Mutating an antibody Fv against ComEA

The target is the competence protein ComEA, a helix-hairpin-helix repeat protein from Alteromonadaceae.

Target sequence: MKKLKYLILSAALVSGCAFMPAQAAETAPKEVMTQAFEAKLDINKASAEELTALPGVGMKKAAEIVKFRELNGNFKSVDELVNVKGIGVKMVAKISGLVKV

Starting Fv, with the heavy chain (HC) and light chain (LC) each numbered sequentially: VH: EVQLVQSGAEVKKPGSSVKVSCKASGGSISDVAISWVRQAPGQGLEWMGAIIPLLGTTNYAQKFQGRVTITADESTSTAYMELSSLRSEDTAVYYCARHIDTGLGLEYWGQGTLVTVSS VL: NFMLTQPHSVSESPGKTVTISCTRSSGNIDLYYVQWYQQRPGSAPTTVIYEDTKRPSGVPDRFSGSIDSSSNSASLTISGLKTEDEADYYCQSAEGPALPVIFGGGTKLTVL

Co-folded model of the target and the binder:
Amino acid sequence: MKKLKYLILSAALVSGCAFMPAQAAETAPKEVMTQAFEAKLDINKASAEELTALPGVGMKKAAEIVKFRELNGNFKSVDELVNVKGIGVKMVAKISGLVKV
Amino acid sequence: EVQLVQSGAEVKKPGSSVKVSCKASGGSISDVAISWVRQAPGQGLEWMGAIIPLLGTTNYAQKFQGRVTITADESTSTAYMELSSLRSEDTAVYYCARHIDTGLGLEYWGQGTLVTVSS
Amino acid sequence: NFMLTQPHSVSESPGKTVTISCTRSSGNIDLYYVQWYQQRPGSAPTTVIYEDTKRPSGVPDRFSGSIDSSSNSASLTISGLKTEDEADYYCQSAEGPALPVIFGGGTKLTVL
Repeated sequence: MKKLKYLILSAALVSGCAFMPAQAAETAPKEVMTQAFEAKLDINKASAEELTALPGVGMKKAAEIVKFRELNGNFKSVDELVNVKGIGVKMVAKISGLVKV
Repeated sequence: EVQLVQSGAEVKKPGSSVKVSCKASGGSISDVAISWVRQAPGQGLEWMGAIIPLLGTTNYAQKFQGRVTITADESTSTAYMELSSLRSEDTAVYYCARHIDTGLGLEYWGQGTLVTVSS
Repeated sequence: NFMLTQPHSVSESPGKTVTISCTRSSGNIDLYYVQWYQQRPGSAPTTVIYEDTKRPSGVPDRFSGSIDSSSNSASLTISGLKTEDEADYYCQSAEGPALPVIFGGGTKLTVL
């Protein structure tokens, strides 16, 4: 599936090269049901570079996530991230809405 | 400084239940994990389970699954551990402990609660 | 399903150095931080090492932790042994779903 809905959400007026991520899209009117279509980052597939898009996740923590899943196997739940070095309960709570397994 | 104060010692009959409390002072339990660890006389430390209120998660060691219930009351900063269907081998000191935010380490320990199960 | 194996007991004279090993039977010691706890008779455990090598405030620098990836093990080293170091010592690591804590079997340190 192409990211049609997100690229289009603001596509018509993306003139400043603001990305769809233009997550700027905090302006997106969501009272609705469309919010569920925002793609979450898959922590079992994302590269270390992609993981650094998560708030509070720098390259060191991202590398630990990748190391963990490569050596231990895929995460079974988002909460399992608390087992990764440098990632605690507070960080998992902060990013849990942005990631999936 | 956080302190964890546990409820007093208890003597129980086989087949009954015990509920041990663990009150945190000097800090909240809402954004940390709390574990319960027991130690039978002359034995090592044995993890029973944990609660992470911020994540809505409770996990139990398989040995205790079905007999242990861990809860938290965030308004009183108190965690609870209830162990049912008690047996003599459940005689132990029960500790609560607060996790460091990262690394799964236990930073603050309660004083321990002796639970004796005898007929 | 893994174990952390510690020697049952160790002994050494005051002023000397002792090393207590903690070997992980399966999985990778490097994936999880290792902690060390000291427990004196009749007392709750206290933390002497966290995050593999770090000391809490108040723990003397003669306590040190290390990781040996090639042997899948951690070590607690206590130099300049004092009689007050006589205690049980437990290593701790993790595995599995969120927060499953696993302890080593414990090591009784006797200071002769």

Every structure and change in binding described here is a computed prediction, not a measurement.

With the starting design as the template, mutating HC isoleucine 52 to valine and HC aspartate 101 to tyrosine sharply lowers predicted affinity. In the template, HC Ile52 rests against target Val89, while HC Asp101 hydrogen bonds to the backbone of target Val89 and Lys90. A small carboxylate suits the exposed backbone at the start of a helix, and tyrosine is probably a poor substitute. The mutant cannot be placed reliably, however, and either mutation could be responsible.

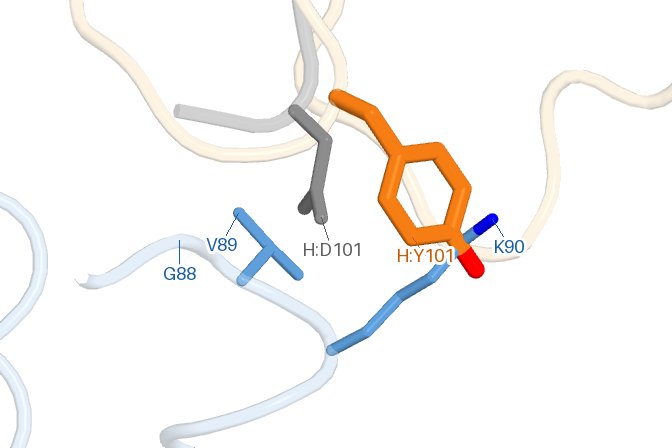
HC aspartate 101 to tyrosine, laid onto the template's pose, with the old side chain gray, the new one orange, and target Gly88, Val89 and Lys90 blue. Here and below, any dashes link polar atoms that lie close in one sampled model; some don't hold up in repeat predictions, and the text doesn't count them.

The thing to know about HC leucine 104 to glutamine with LC leucine 31 to aspartate is that the pair weakens the modelled interaction. HC Gln104 trades packing on target Val82 and Asn83 for a hydrogen bond to the latter's backbone. LC Asp31 forms a salt bridge with target Lys67 but leaves target Asn72, and the bridge from LC Asp52 to target Lys85 disappears. The new polar contacts apparently do not repay what is lost.

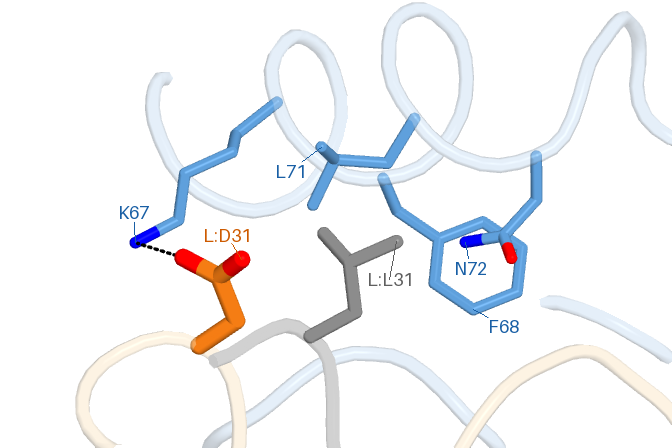
LC leucine 31 to aspartate beside target Lys67, Phe68, Leu71 and Asn72.

The mutant with HC leucine 54 to aspartate and LC aspartate 30 to arginine is predicted to be a much poorer binder. HC Leu54 normally covers target Val89 and Ala93, and LC Asp30 makes a backbone hydrogen bond with target Lys85. No dependable pose emerges, but a charge on a nonpolar patch and an arginine near a lysine are both plausible liabilities.

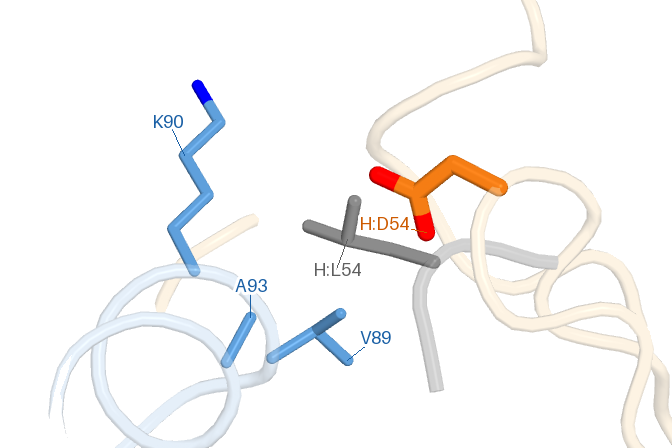
HC leucine 54 to aspartate, laid onto the template's pose, with target Val89, Lys90 and Ala93.

With LC proline 97 to glycine and LC alanine 98 to proline, predicted affinity moves upward. LC Gly97 keeps the backbone hydrogen bond to target Asn83, and LC Pro98 touches target Glu80 as well as Asp79, which the alanine already reached. Shifting the proline may fit the loop better to the target, although HC Asp101 loses its backbone-to-backbone bond with target Val89. This mutant becomes the template.

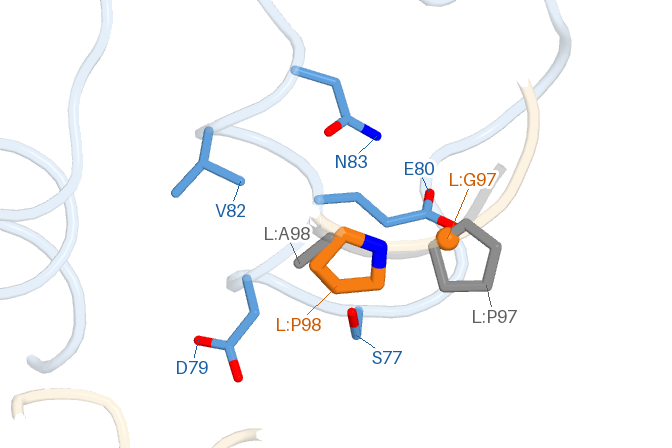
LC proline 97 to glycine and alanine 98 to proline, near target Asp79, Glu80 and Asn83.

Against that template, LC proline 98 to serine and LC leucine 99 to asparagine greatly lower computed affinity. The proline lay against target Asp79 and Glu80, while the leucine touched target Val82 and made a backbone hydrogen bond to target Asn83. Neither replacement holds a lasting contact, and LC Gly97 loses its bond too, suggesting that this stretch of the loop disengages.

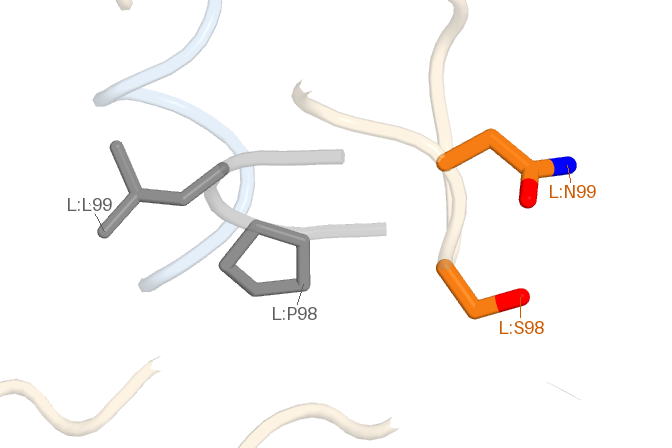
LC proline 98 to serine and leucine 99 to asparagine, with the template laid onto the mutant's pose.

Mutating LC proline 98 to alanine and LC leucine 99 to phenylalanine leaves the predicted interaction about as strong as before. LC Ala98 retains target Asp79, but LC Phe99 only grazes target Val82 and Val89. Gains elsewhere may compensate, including the restored backbone bond between HC Asp101 and target Val89. The template stays.

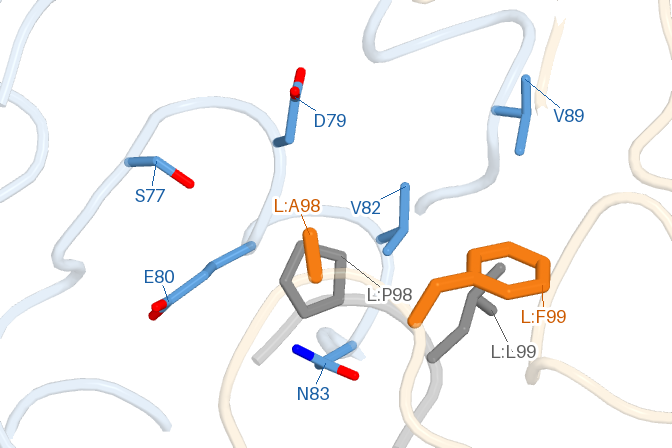
LC proline 98 to alanine and leucine 99 to phenylalanine, near target Asp79, Glu80, Val82 and Val89.

The mutant carrying HC threonine 57 to aspartate and LC asparagine 28 to aspartate behaves as a weaker binder in the prediction. HC Thr57 hydrogen bonds to target Asp79, so its replacement puts two negative charges side by side. That repulsion is the likelier cause, since LC position 28 only brushes target Leu71 with either side chain.

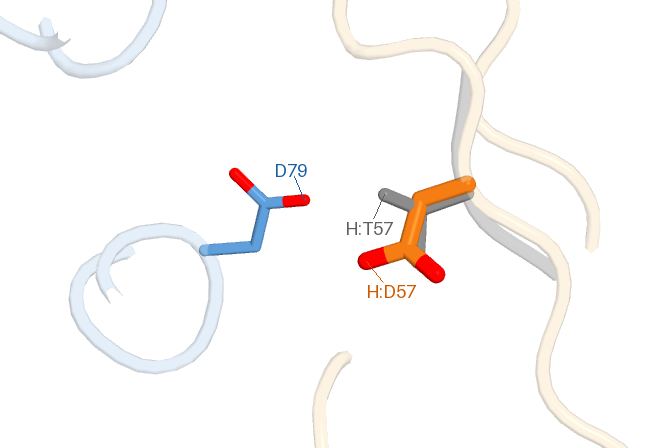
HC threonine 57 to aspartate beside target Asp79.

Under HC leucine 104 to isoleucine and LC tyrosine 33 to histidine, expected affinity moves downward. HC Leu104 sits against target Asn83 in this template, whereas isoleucine, which branches closer to the backbone, hardly reaches it. LC His33 still meets target Lys85, though with a smaller ring, and HC Thr102 leaves target Gly86. Looser packing may explain the decline.

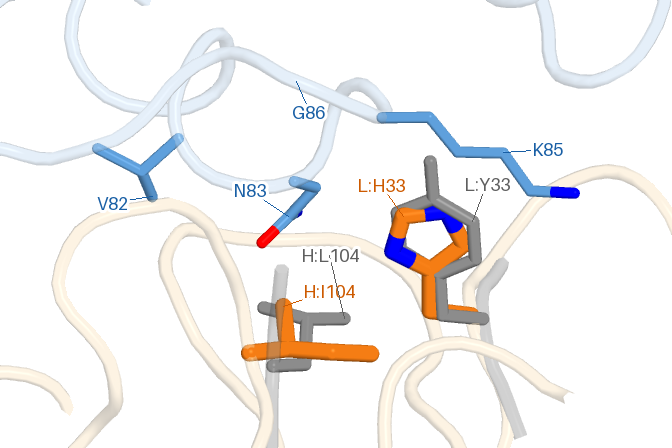
HC leucine 104 to isoleucine and LC tyrosine 33 to histidine, with target Val82, Asn83, Lys85 and Gly86.

Relative to the template, HC isoleucine 52 to tyrosine and HC glycine 103 to isoleucine lower predicted affinity steeply. HC Ile52 contacts target Val89, while HC Gly103 has no stable partner on the target. Both mutations add bulk, and replacing glycine restricts the backbone, but without a trustworthy pose the cause remains open.

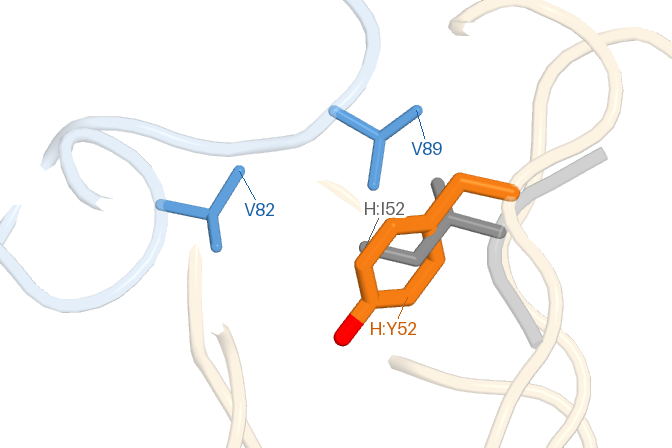
HC isoleucine 52 to tyrosine near target Val82 and Val89.

The thing to know about LC tyrosine 32 to phenylalanine with LC alanine 94 to leucine is that the pair strengthens the modelled interaction. LC Phe32 keeps the contacts with target Phe68 and Asn83, so the hydroxyl seems dispensable. LC Leu94 reaches target Asn83, which the shorter alanine did not, and HC Leu55 picks up target Val89. Fuller nonpolar packing is a reasonable explanation, though neither mutation is tested alone. Both enter the template.

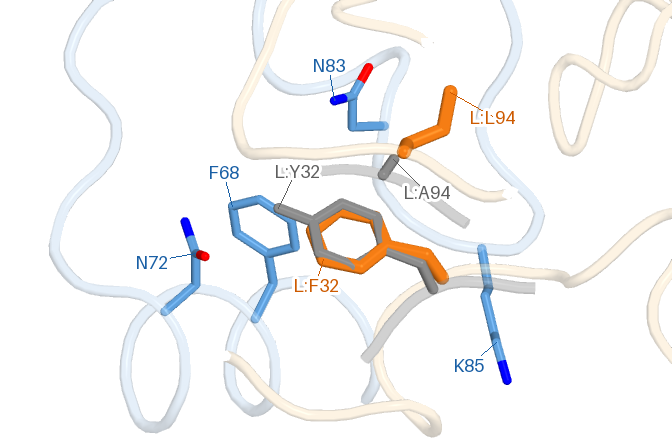
LC tyrosine 32 to phenylalanine and alanine 94 to leucine, with target Phe68, Asn72, Asn83 and Lys85.

The mutant with HC leucine 104 to threonine and LC aspartate 30 to tyrosine is computed to be a poorer binder. LC Tyr30 keeps the backbone bond to target Lys85 and adds packing on target Lys67 and Leu71. However, HC Thr104 only skims target Val82, where the leucine packed, and HC Asp101 loses a hydrogen bond to the backbone of target Val89. Those losses may outweigh the added surface.

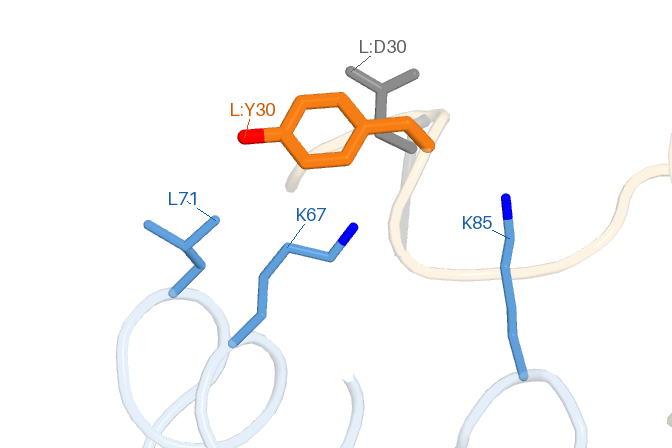
LC aspartate 30 to tyrosine beside target Lys67, Leu71 and Lys85.

With HC isoleucine 52 to tryptophan and LC phenylalanine 32 to serine, predicted affinity falls a long way. HC Trp52 extends from target Val89 to Asp79 and Val82. LC Ser32 hydrogen bonds to the backbone of target Asn83 but gives up target Phe68. Losing that contact between aromatic rings looks costly, although the bulky tryptophan could contribute.

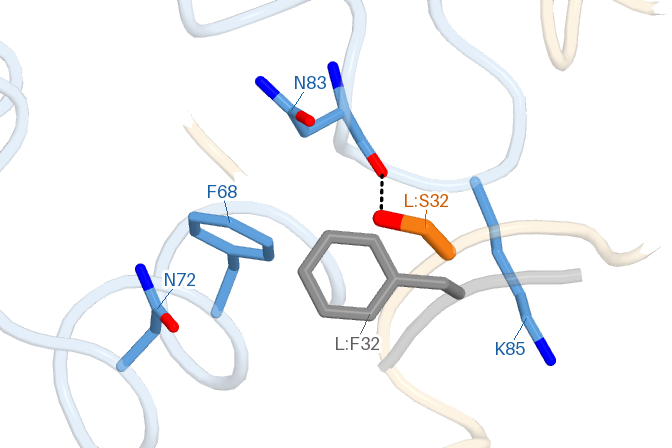
LC phenylalanine 32 to serine near target Phe68, Asn72, Asn83 and Lys85.

With the template as the baseline, HC leucine 104 to isoleucine and LC tyrosine 33 to glutamate greatly reduce expected affinity. LC Glu33 still lies against target Lys85 but forms no salt bridge, so a ring may suit the lysine's long carbon chain better. HC Ile104 makes only glancing contact with target Val82. HC Asp101 gains a salt bridge to target Lys90 but loses a hydrogen bond to the backbone of target Val89.

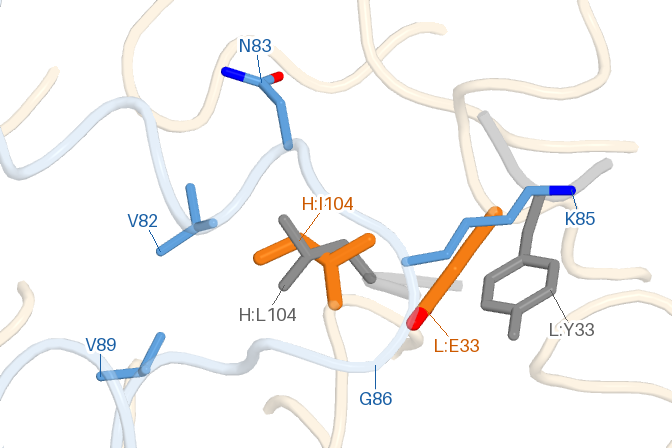
HC leucine 104 to isoleucine and LC tyrosine 33 to glutamate, with target Val82, Asn83, Lys85 and Val89.

Mutating HC leucine 104 to glycine and LC proline 100 to alanine strengthens the predicted interaction. Direct contacts do not explain this: HC Gly104 gives up target Val82, and LC Ala100 merely brushes target Asn83 where the proline had no lasting contact. Both mutations free the backbone, which may let neighbors settle, as HC Thr102 gains target Gly88 and LC Leu99 regains target Val82. The pair is carried forward.

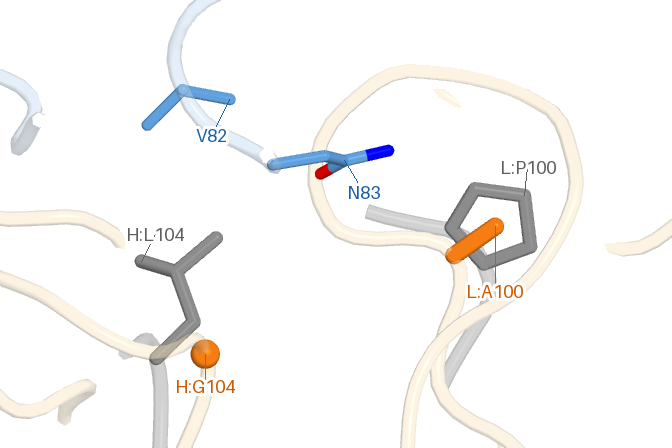
HC leucine 104 to glycine and LC proline 100 to alanine, near target Val82 and Asn83.

The mutant with HC isoleucine 52 to tryptophan and LC alanine 100 to glutamine is predicted to bind about as well as the template, which stays. HC Trp52 keeps target Val89, while LC Gln100 makes no sustained contact. New packing by HC Val32 and Leu55 on target Val89 may offset the lost salt bridge between HC Asp31 and target Lys90. Tolerance of tryptophan here points to LC Ser32 as the earlier problem, though the templates differ.

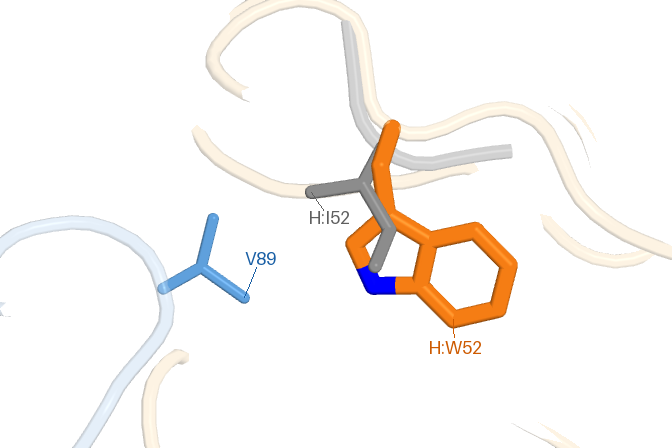
HC isoleucine 52 to tryptophan beside target Val89.

The best design overall carries HC Gly104 and LC Phe32, Leu94, Gly97, Pro98 and Ala100. It is predicted to bind far better than the starting Fv, with a confidently modelled interface.

Final sequence: VH: EVQLVQSGAEVKKPGSSVKVSCKASGGSISDVAISWVRQAPGQGLEWMGAIIPLLGTTNYAQKFQGRVTITADESTSTAYMELSSLRSEDTAVYYCARHIDTGGGLEYWGQGTLVTVSS VL: NFMLTQPHSVSESPGKTVTISCTRSSGNIDLFYVQWYQQRPGSAPTTVIYEDTKRPSGVPDRFSGSIDSSSNSASLTISGLKTEDEADYYCQSLEGGPLAVIFGGGTKLTVL

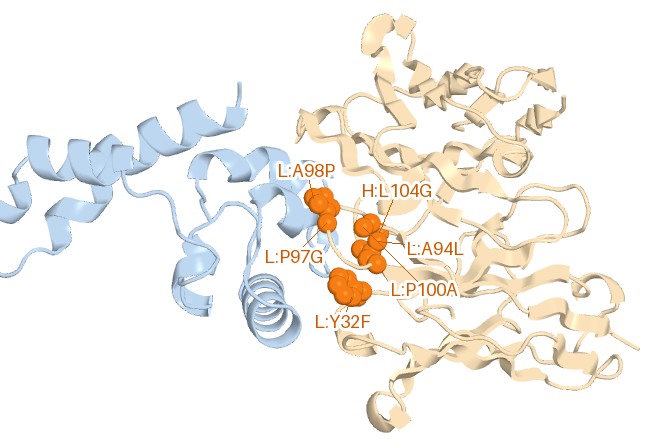
The final complex, with the target pale blue, the binder pale orange and the mutated side chains as orange spheres.

The predictions favor nonpolar cover for this target's helices: HC Ile52, Leu54 and Leu55 over target Val89, Val92 and Ala93, LC Leu31 and an aromatic LC residue 32 around target Phe68, and a hydrophobic LC residue 99 by target Val82. They also favor surrounding target Asn83 with LC Leu94 and backbone hydrogen bonds from the same loop. At HC position 104, glycine paired with LC Ala100 fares best.

The polar contacts to keep are HC Asp101 with the backbone of target Val89, HC Thr57 with target Asp79, HC Asp31 with target Lys90, and LC Asp52 with target Lys85, where LC Tyr33 also packs. The predictions discourage an acid beside target Asp79 and polar replacements at the nonpolar contacts, even when they add a hydrogen bond or salt bridge. Because the mutations all come in pairs, each preference at a single position remains an inference.